# Design review: an antibody Fv against Actinomycetospora LytR

The target is the LytR cell envelope-related transcriptional attenuator from Actinomycetospora.

Target sequence, possibly a single domain: MGPPMGPSIAPGAADAGPPAVTSAVTVRVYNNSTIIGLADRAADELRRRGWNVVEVGNYPYGVIPVSTVYFRVGTEEEHAARVLAEQFGVRAMPRFEGIRDASPGLILIATRDWGAGTG

Starting Fv, numbered sequentially along each chain: VH: QVQLVQSGGEVKKPGASVKVSCKASGYNSTLYGLSWVRQAPGQGLEWMGWINADLGQTKYAQKVQGRVSMTIDTHTSTANMELRSLRSDDTAVYYCAKHKPSLKSLTDWDALGVWGQGTTVTVSS VL: DVVMTQSPLSLPVTLGQPASISCRSSQSFLDSNGNSLLSWFQQRPGQSPRRLIYKVSKRASGVPDRFSGSGSGTDFTLKISRVEAEDVGVYYCMQHNIELVTFGGGTKVEIK

Predicted complex (target, then binder):
């Protein structure tokens, strides 16, 4: 005897939880290395996890020690950055002065360590 | 609009040091990336190095490595370049130049969008 | 080491005529999209350099549309569609990555 069919089709596993964090923010991904294609590969990995990557480019001004996702303090980006950082094993930090006024959204600056410490 | 205003010209003897300052002012004057570029009389542009104030990092061109120091004081928006052990072939106009930040995207964060007026350094006996 | 070679070194031009300046790099510096981080600068007599073009083909703010850039890989061109008297000066290409900034040797544009 299968489960009863009420007056309508049995409900699927409807998710009534909060909206997915990956759809709440945009992400821009930048290459801080001499490895050609690093930011494109990082962006593809993020997209496979549902992140909305809207820009890929280079950050050529200095060497960030480890791959880092930057967020605006006191915004929805703060939680989103922590989720992203956990998924990919990267650092989450507030925006530094040189990028403070960039457009809203997470800023992932990928370095030579991208992919070495996924966790 | 950001402006970069440099210190005045200097005459130095060989073996001395020179410090050239570069002060940013105006709207959006935060110094987070700055290059120093020099131009000997009748010659082209020669990159000397850059400094990233946010990261506290410098990179110097090989020709001046060991003789040059670059700093930024972010509170005063003032950069300094010091060149030591001067030689006559260090006679040049010295420029500071910063990238122009984008309000929309870091991909428009290209190098050397704003230049100082230049500082003439003359090294002679 | 990266070497940026410009040609010609000197370019006498007639007012109102087009001009073209070439820049060749011994290596390419590509961003993640395959685009070079290549810029063009103008230095008028007695003045500081001024950025004209960045990312190969994008005009900087306030630069007249008679200036255009093109190219890919190691070969790049700056064009002036109709030369004006104010275009006299030296033009430099520049390429950079996180390690190096390299200028070309310059092209002096003069009115015939």
């Amino acid at each position: 005897m299968g489960p009863p069919m009420g007056p309508s089709i049995a409900p699927g596993a409807a998710d009534a939880g909060p909206p997915a964090v990956t759809s709440a923010v945009t992400v821009r991904v930048y290459n801080n290395s001499t490895i050609i294609g690093l930011a494109d590969r990082a962006a593809d990995e993020l997209r496979r996890r549902g992140w909305n990557v809207v820009e890929v480019g280079n950050y050529p001004y200095g060497v960030i020690p480890v791959s880092t996702v930057y967020f605006r303090v006191g915004t929805e980006e703060e939680h989103a950055a922590r989720v992203l950082a956990e998924q990919f094993g990267v650092r989450a930090m507030p925006r530094f002065e040189g990028i403070r006024d960039a457009s809203p959204g997470l800023i992932l600056i990928a370095t030579r360590d991208w992919g070495a410490g996924t966790g | 609009q950001v402006q970069l205003v440099q210190s005045g010209g200097e005459v130095k003897k060989p073996g001395a040091s020179v410090k050239v300052s570069c002060k940013a002012s105006g709207y959006n004057s935060t110094l987070y990336g700055l290059s120093w570029v020099r131009q000997a009389p009748g010659q082209g542009l020669e990159w000397m190095g850059w400094i990233n104030a946010d990261l506290g990092q410098t990179k110097y061109a090989q020709k001046v490595q060991g003789r040059v120091s670059m700093t930024i004081d972010t509170h005063t928006s003032t950069a300094n370049m010091e060149l030591r052990s001067l030689r006559s072939d260090d006679t040049a106009v010295y420029y500071c130049a910063k990238h122009k930040p984008s309000l929309k995207s870091l991909t428009d964060w290209d190098a050397l969008g704003v230049w100082g007026q230049g500082t003439t350094v003359t090294v002679s006996s | 080491d990266v070497v940026m070679t410009q040609s010609p070194l000197s370019l006498p031009v007639t007012l109102g005529q087009p001009a073209s300046i070439s820049c060749r790099s011994s290596q390419s510096f590509l961003d993640s999209n395959g685009n070079s981080l290549l810029s063009w600068f103008q230095q008028r007599p007695g003045q500081s350099p001024r950025r004209l073009i960045y990312k190969v083909s994008k005009r900087a703010s306030g630069v007249p549309d008679r200036f255009s850039g093109s190219g890919s890989g190691t070969d790049f061109t700056l064009k002036i569609s109709r030369v004006e008297a104010e275009d006299v000066g030296v033009y430099y290409c520049m390429q950079h990555n996180i390690e190096l900034v390299t200028f070309g040797g310059g092209t002096k544009v003069e009115i015939k």

All structures and binding effects here are computed estimates, not measurements.

## The VH loops and CDR-L1

The first candidate changes VH Asn52 to Lys in CDR-H2. The starting design, our baseline, has no reliable placement on the target, so Asn52 has no assignable partners. We'd expect this variant to bind more weakly than the baseline. Its placement is also uncertain, leaving the loss unexplained, and it is dropped.

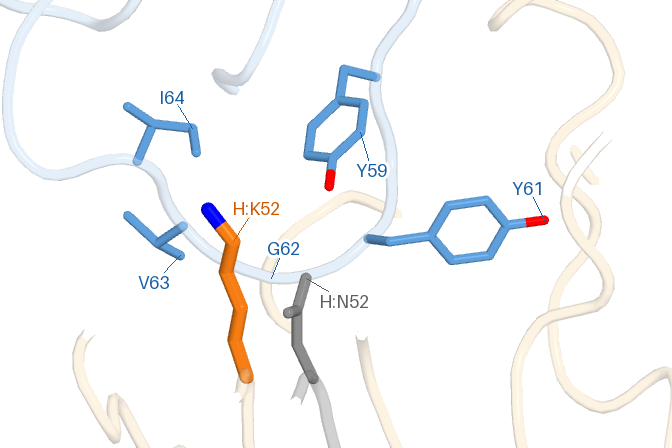
VH Asn52 to Lys, with the old side chain gray, the new one orange, and target residues including Tyr59 and Tyr61 blue. Each close-up shows one of several predicted models, with close polar atoms joined by dashes; the text goes by what most predictions agree on, which may be fewer bonds.

Next is VH Thr107 to Leu in CDR-H3, again without known partners. Here the predicted call is flat binding. The larger, nonpolar side chain does not settle the Fv onto a site, and Thr stays.

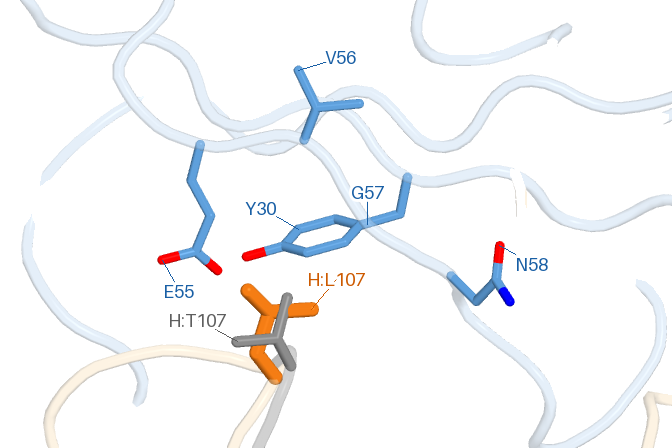
VH Thr107 to Leu, with target Tyr30, Glu55 and Asn58.

VH Tyr32 to Val in CDR-H1 comes with VL Asn33 to Lys in CDR-L1, both at positions with undefined contacts. The predicted direction for binding is downward. No dependable geometry emerges, neither substitution can be singled out, and both are discarded.

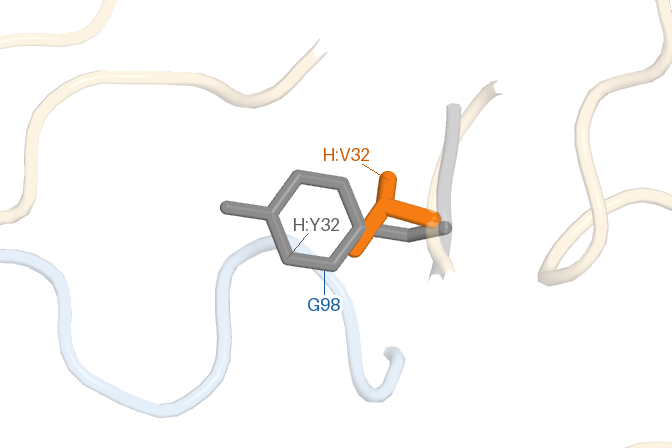
VH Tyr32 to Val, with target Gly98.

VH Leu103 to Lys puts a charge in CDR-H3, where leucine's partners are unknown. Versus the baseline, this variant is predicted to be an equally good binder. Its docking remains unresolved, and the baseline stands.

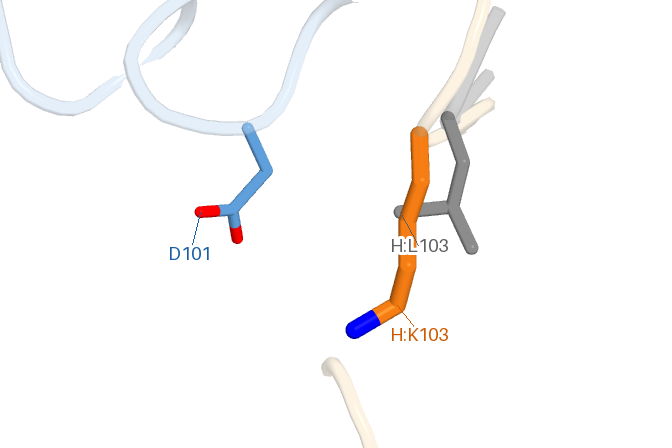
VH Leu103 to Lys, with target Asp101.

VH Thr107 to Ser is paired with VL Leu37 to Ser in CDR-L1; neither old residue has established contacts. The modelled bond with the target is stronger than in the baseline, and both are carried forward. The Fv now has a credible placement, with VH Ser107 hydrogen-bonding to the backbone of target Asn58 and VL Ser37 making no consistent contact. Smaller side chains may let the loops seat, though their contributions cannot be separated.

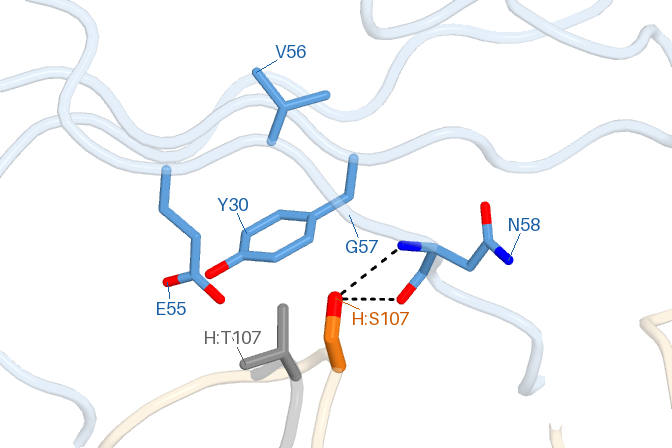
VH Thr107 to Ser, with target Tyr30, Glu55 and Asn58.

## CDR-H1 and CDR-L1

VH Gly33 to Ile adds a side chain in CDR-H1, where the glycine backbone hydrogen-bonds to target Tyr61. We'd expect stronger binding, and this becomes the baseline. Ile33 rests against Tyr61, and VH Asn52 gains a hydrogen bond to target Tyr59. Nonpolar contact with the ring plausibly helps outweigh the lost contacts of VH Tyr32, Asp54 and Gln57 with target Tyr61, Glu97 and Val63, respectively.

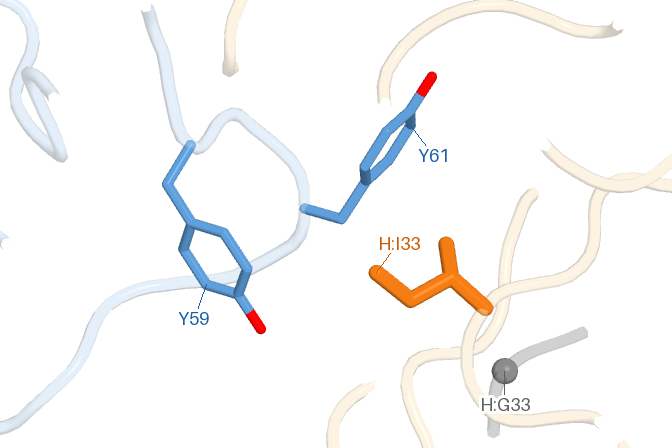
VH Gly33 to Ile, with target Tyr59 and Tyr61.

VL Asn33 to Asp alters a residue that hydrogen-bonds to target Asn31, Asn58 and the Gly57 backbone. The computed call is that binding is flat, so Asn stays. Asp loses those bonds and sits near the like charge of target Asp40, while VH Leu103 picks up target Asp101. The contacts do not readily explain why this costs so little.

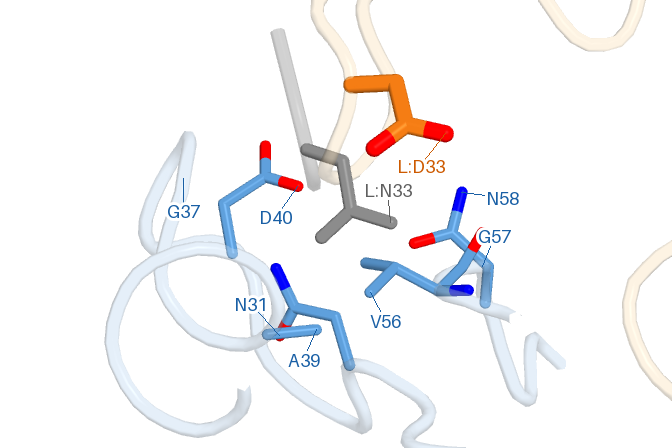
VL Asn33 to Asp, with target Asn31, Asp40, Gly57 and Asn58.

VH Tyr32 to Phe removes the hydroxyl from a ring lying against target Glu97 and Gly98. Predicted binding moves in neither direction, and Tyr is retained. Phe keeps both contacts, and VL Ile98 adds one with target Asn32. The hydroxyl appears dispensable.

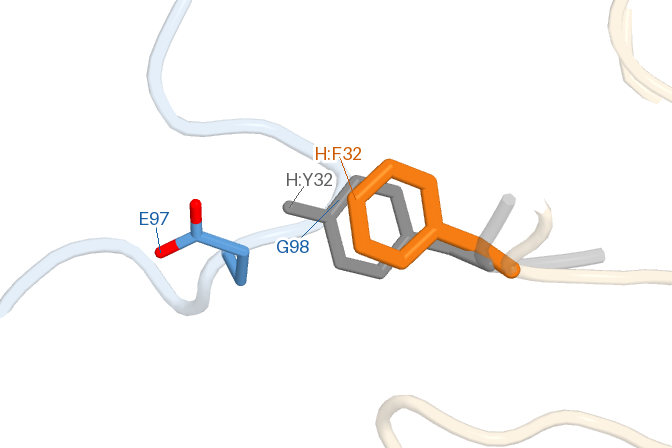
VH Tyr32 to Phe, with target Glu97 and Gly98.

## CDR-L3 and CDR-H2

VL Ile98 to Pro changes a CDR-L3 residue touching target Ser33, Pro60 and Val63. Versus the baseline, the variant is predicted to bind equally well, and it is not adopted. Pro meets target Asn32 and Ser33. Elsewhere, VL Ser32 reaches target Asp40, VL Asn97 meets target Thr34, and VL Glu99 forms a salt bridge with target Arg112. These gains may offset the contacts given up.

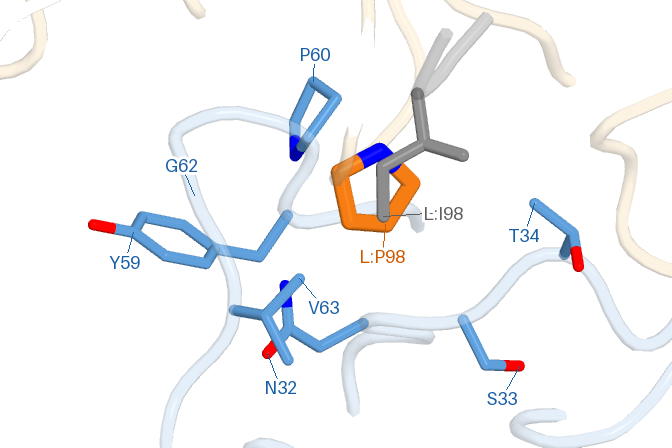
VL Ile98 to Pro, with target Asn32, Ser33, Pro60 and Val63.

VH Asn52 to Lys returns, together with VL Asn97 to His in CDR-L3. VH Asn52 now hydrogen-bonds to target Tyr59 and the Tyr61 backbone, while VL Asn97 grazes target Pro60. The modelled bond with the target is far weaker than in the baseline, and the pair is rejected. The Fv no longer docks reliably. A long, charged lysine probably cannot reproduce the compact amide's bonds. That fits its earlier result, although histidine may contribute here.

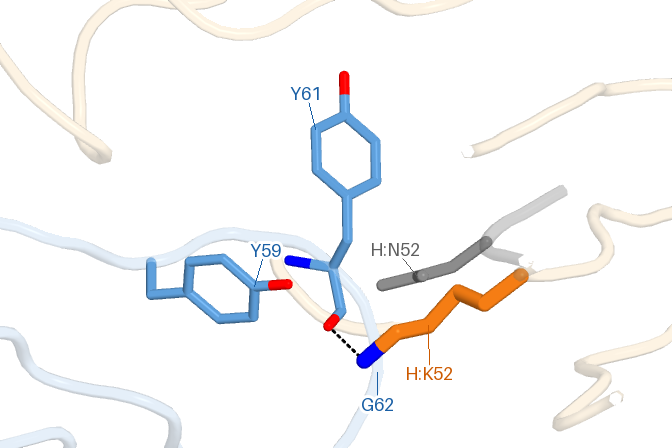
VH Asn52 to Lys, with target Tyr59, Tyr61 and Gly62.

## Around target Asn58, Pro60 and Tyr61

VH Asp110 to Gln neutralizes a CDR-H3 residue in marginal contact with target Pro60 and Tyr61. We'd expect binding on par with the baseline, which is kept. Gln finds no lasting partner, though VL Ile98 gains target Asn32. Removing the charge alone seems to offer little.

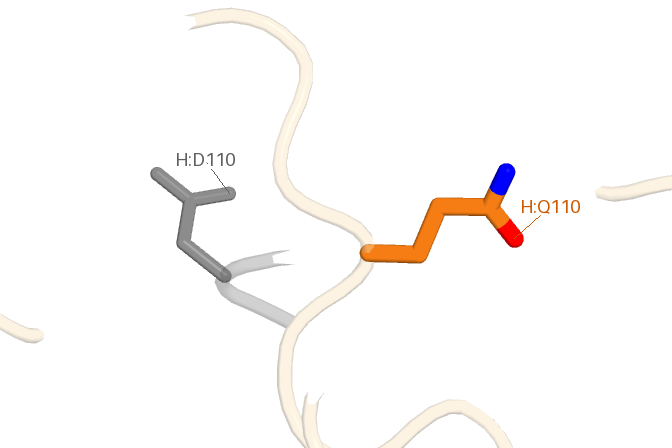
VH Asp110 to Gln, with the old binder overlaid on the new pose and no target residue near enough to draw.

VH Asp110 to Gly is combined with VL Asp31 to Ser in CDR-L1. The first aspartate skims target Pro60 and Tyr61; the second lies against target Asn58 and hydrogen-bonds to it. The predicted call is that binding is up, and both substitutions enter the baseline.

The VH Gly110 backbone hydrogen-bonds to target Tyr61, and VL Ser31 keeps the bond to target Asn58, now joined by VL Ser37. VH Trp109 replaces VL Ile98 against target Pro60. The VL Asn33 backbone gains a bond to target Asp40, while that of VH Lys104 loses one to target Ser103. Smaller residues may allow a closer fit, but neither substitution is tested alone.

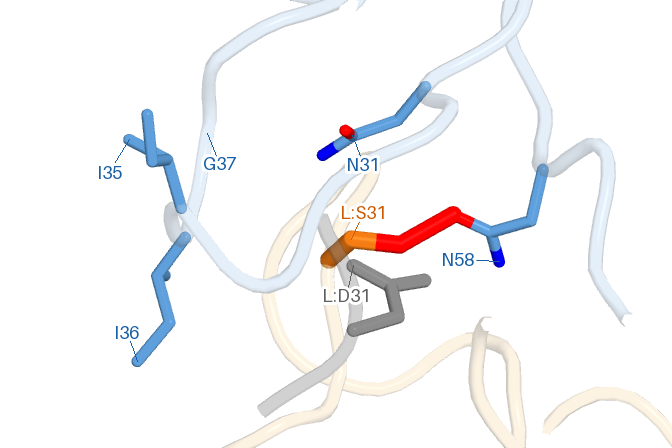
VL Asp31 to Ser, with the old binder overlaid on the new pose, beside target Asn31, Ile36 and Asn58.

VH Ile33 to Met and VL Ser31 to Leu change, respectively, a nonpolar contact with target Tyr61 and a hydrogen bond to target Asn58. The predicted direction is steeply downward, and neither is kept. Met still touches Tyr61 and Leu touches Asn58, but Asn58 loses its hydrogen bonds to VL positions 31 and 37. Target Tyr59 also loses VH Asn52 and Leu55. New contacts from VH His99, Lys104 and Leu106 apparently cannot compensate. The broken polar network is a likely cause, though either substitution could be responsible.

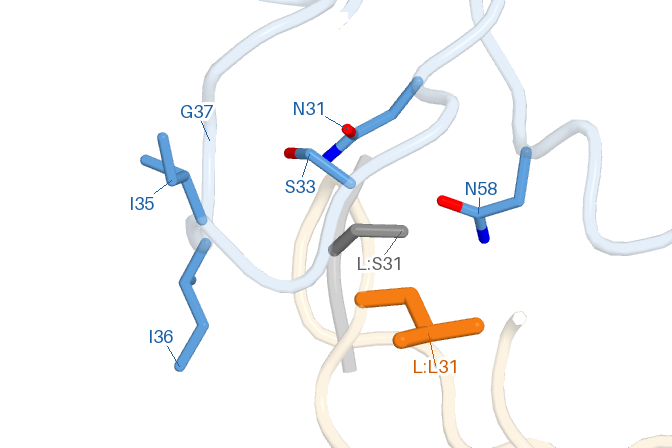
VL Ser31 to Leu, with target Asn31, Ile36 and Asn58.

## The VL loops at target Thr34

VL Ile98 to Gln replaces a residue touching target Asn32, Ser33, Thr34 and Val63, with a backbone-to-backbone hydrogen bond to Gly62. Versus the baseline, this is predicted to be an equally good binder, and Ile stays. Gln only brushes target Thr34 and Pro60, and VL Asn33 loses its bond to target Asp40. New contacts of VH Leu103 with target Asp101 and VL Leu30 with target Ile36 may make up the difference.

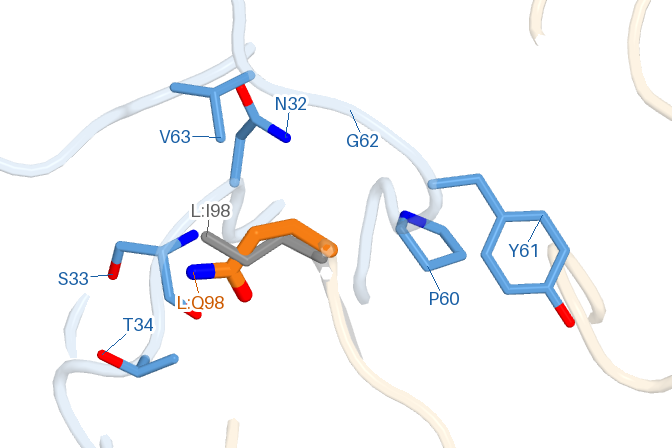
VL Ile98 to Gln, with target Asn32, Thr34, Pro60 and Val63.

VL Phe29 to Pro exchanges a CDR-L1 residue resting on target Thr34. The modelled bond with the target is weaker than in the baseline, so Phe remains. Pro has no consistent partner, and VH Leu55, VH Ser107 and VL Asn97 lose interactions with target Tyr59, Glu55 and Tyr61, respectively, despite gains elsewhere in VH. Such scattered changes suggest that proline reshapes the loop and shifts the Fv.

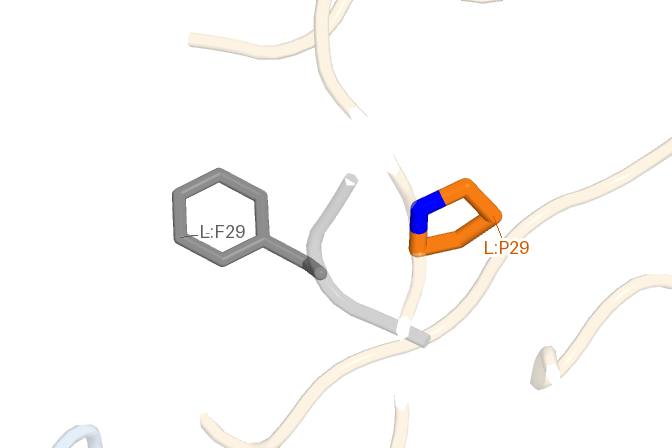
VL Phe29 to Pro, with the old binder overlaid on the new pose and no target residue within drawing range.

## The edge of CDR-H1

VH Thr30 to Ser removes a methyl group from a residue with no persistent target contact. We'd expect stronger binding than the baseline's, and the substitution is kept. Ser makes no persistent contact either. VH Asn52 and Gln57 settle against target Tyr61 and Gly62, respectively, and the backbone bond to Tyr61 passes from VH Gly110 to Trp109. VH Trp109 leaves target Pro60, and VL Asn33 loses its bond to target Asp40. The benefit is presumably indirect; the contacts do not clearly explain it.

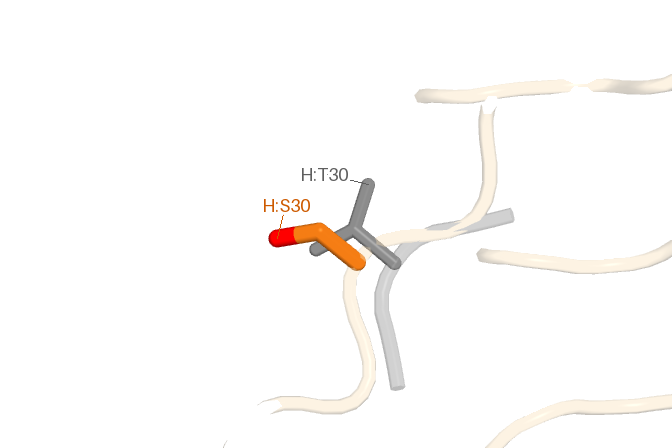
VH Thr30 to Ser, with no target residue close enough to show.

## The whole interface

This last candidate is the best design, predicted to bind far better than the start and with a confidently modelled interface. It carries VH Thr30 to Ser, Gly33 to Ile, Thr107 to Ser and Asp110 to Gly, plus VL Asp31 to Ser and Leu37 to Ser.

Final Fv: VH: QVQLVQSGGEVKKPGASVKVSCKASGYNSSLYILSWVRQAPGQGLEWMGWINADLGQTKYAQKVQGRVSMTIDTHTSTANMELRSLRSDDTAVYYCAKHKPSLKSLSDWGALGVWGQGTTVTVSS VL: DVVMTQSPLSLPVTLGQPASISCRSSQSFLSSNGNSSLSWFQQRPGQSPRRLIYKVSKRASGVPDRFSGSGSGTDFTLKISRVEAEDVGVYYCMQHNIELVTFGGGTKVEIK

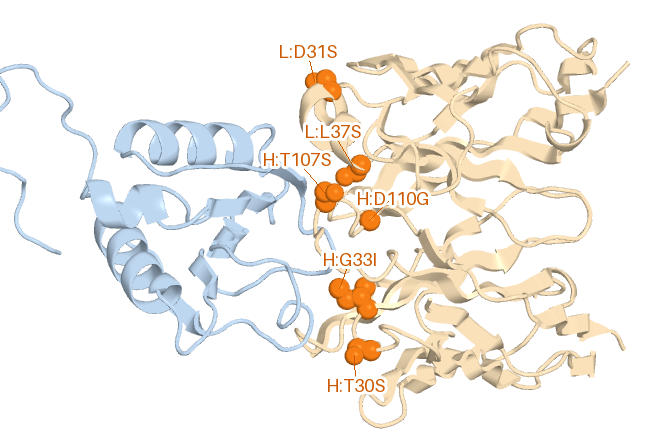
The final complex, with the target pale blue, the binder pale orange and side chains that differ from the start as orange spheres.

## What the target wants

The predictions favor surrounding target Tyr61 with nonpolar and aromatic side chains: VH Ile33, Trp50 and Trp109, along with VL His96. Beside them, they favor a compact amide at VH 52, bonding to target Tyr59 and the Tyr61 backbone, with VH Leu55 covering the same loop. VH Leu106 supplies nonpolar contact with target Tyr30, Ala102 and Ile107, and either Tyr or Phe at VH 32 suits target Glu97 and Gly98.

At the polar patches, the favored designs use small hydrogen-bonding residues: VH Ser107 at target Glu55 and VL Ser37 at target Asn58. These, like VL Ser31 and VH Gly110, are supported only as pairs. Ser is preferred to Thr at VH 30, while VL 98 tolerates Ile, Pro or Gln.

The predictions argue against Lys at VH 52, Pro at VL 29, and Met at VH 33 combined with Leu at VL 31. Val at VH 32 with Lys at VL 33 is also disfavored, though without a structural explanation.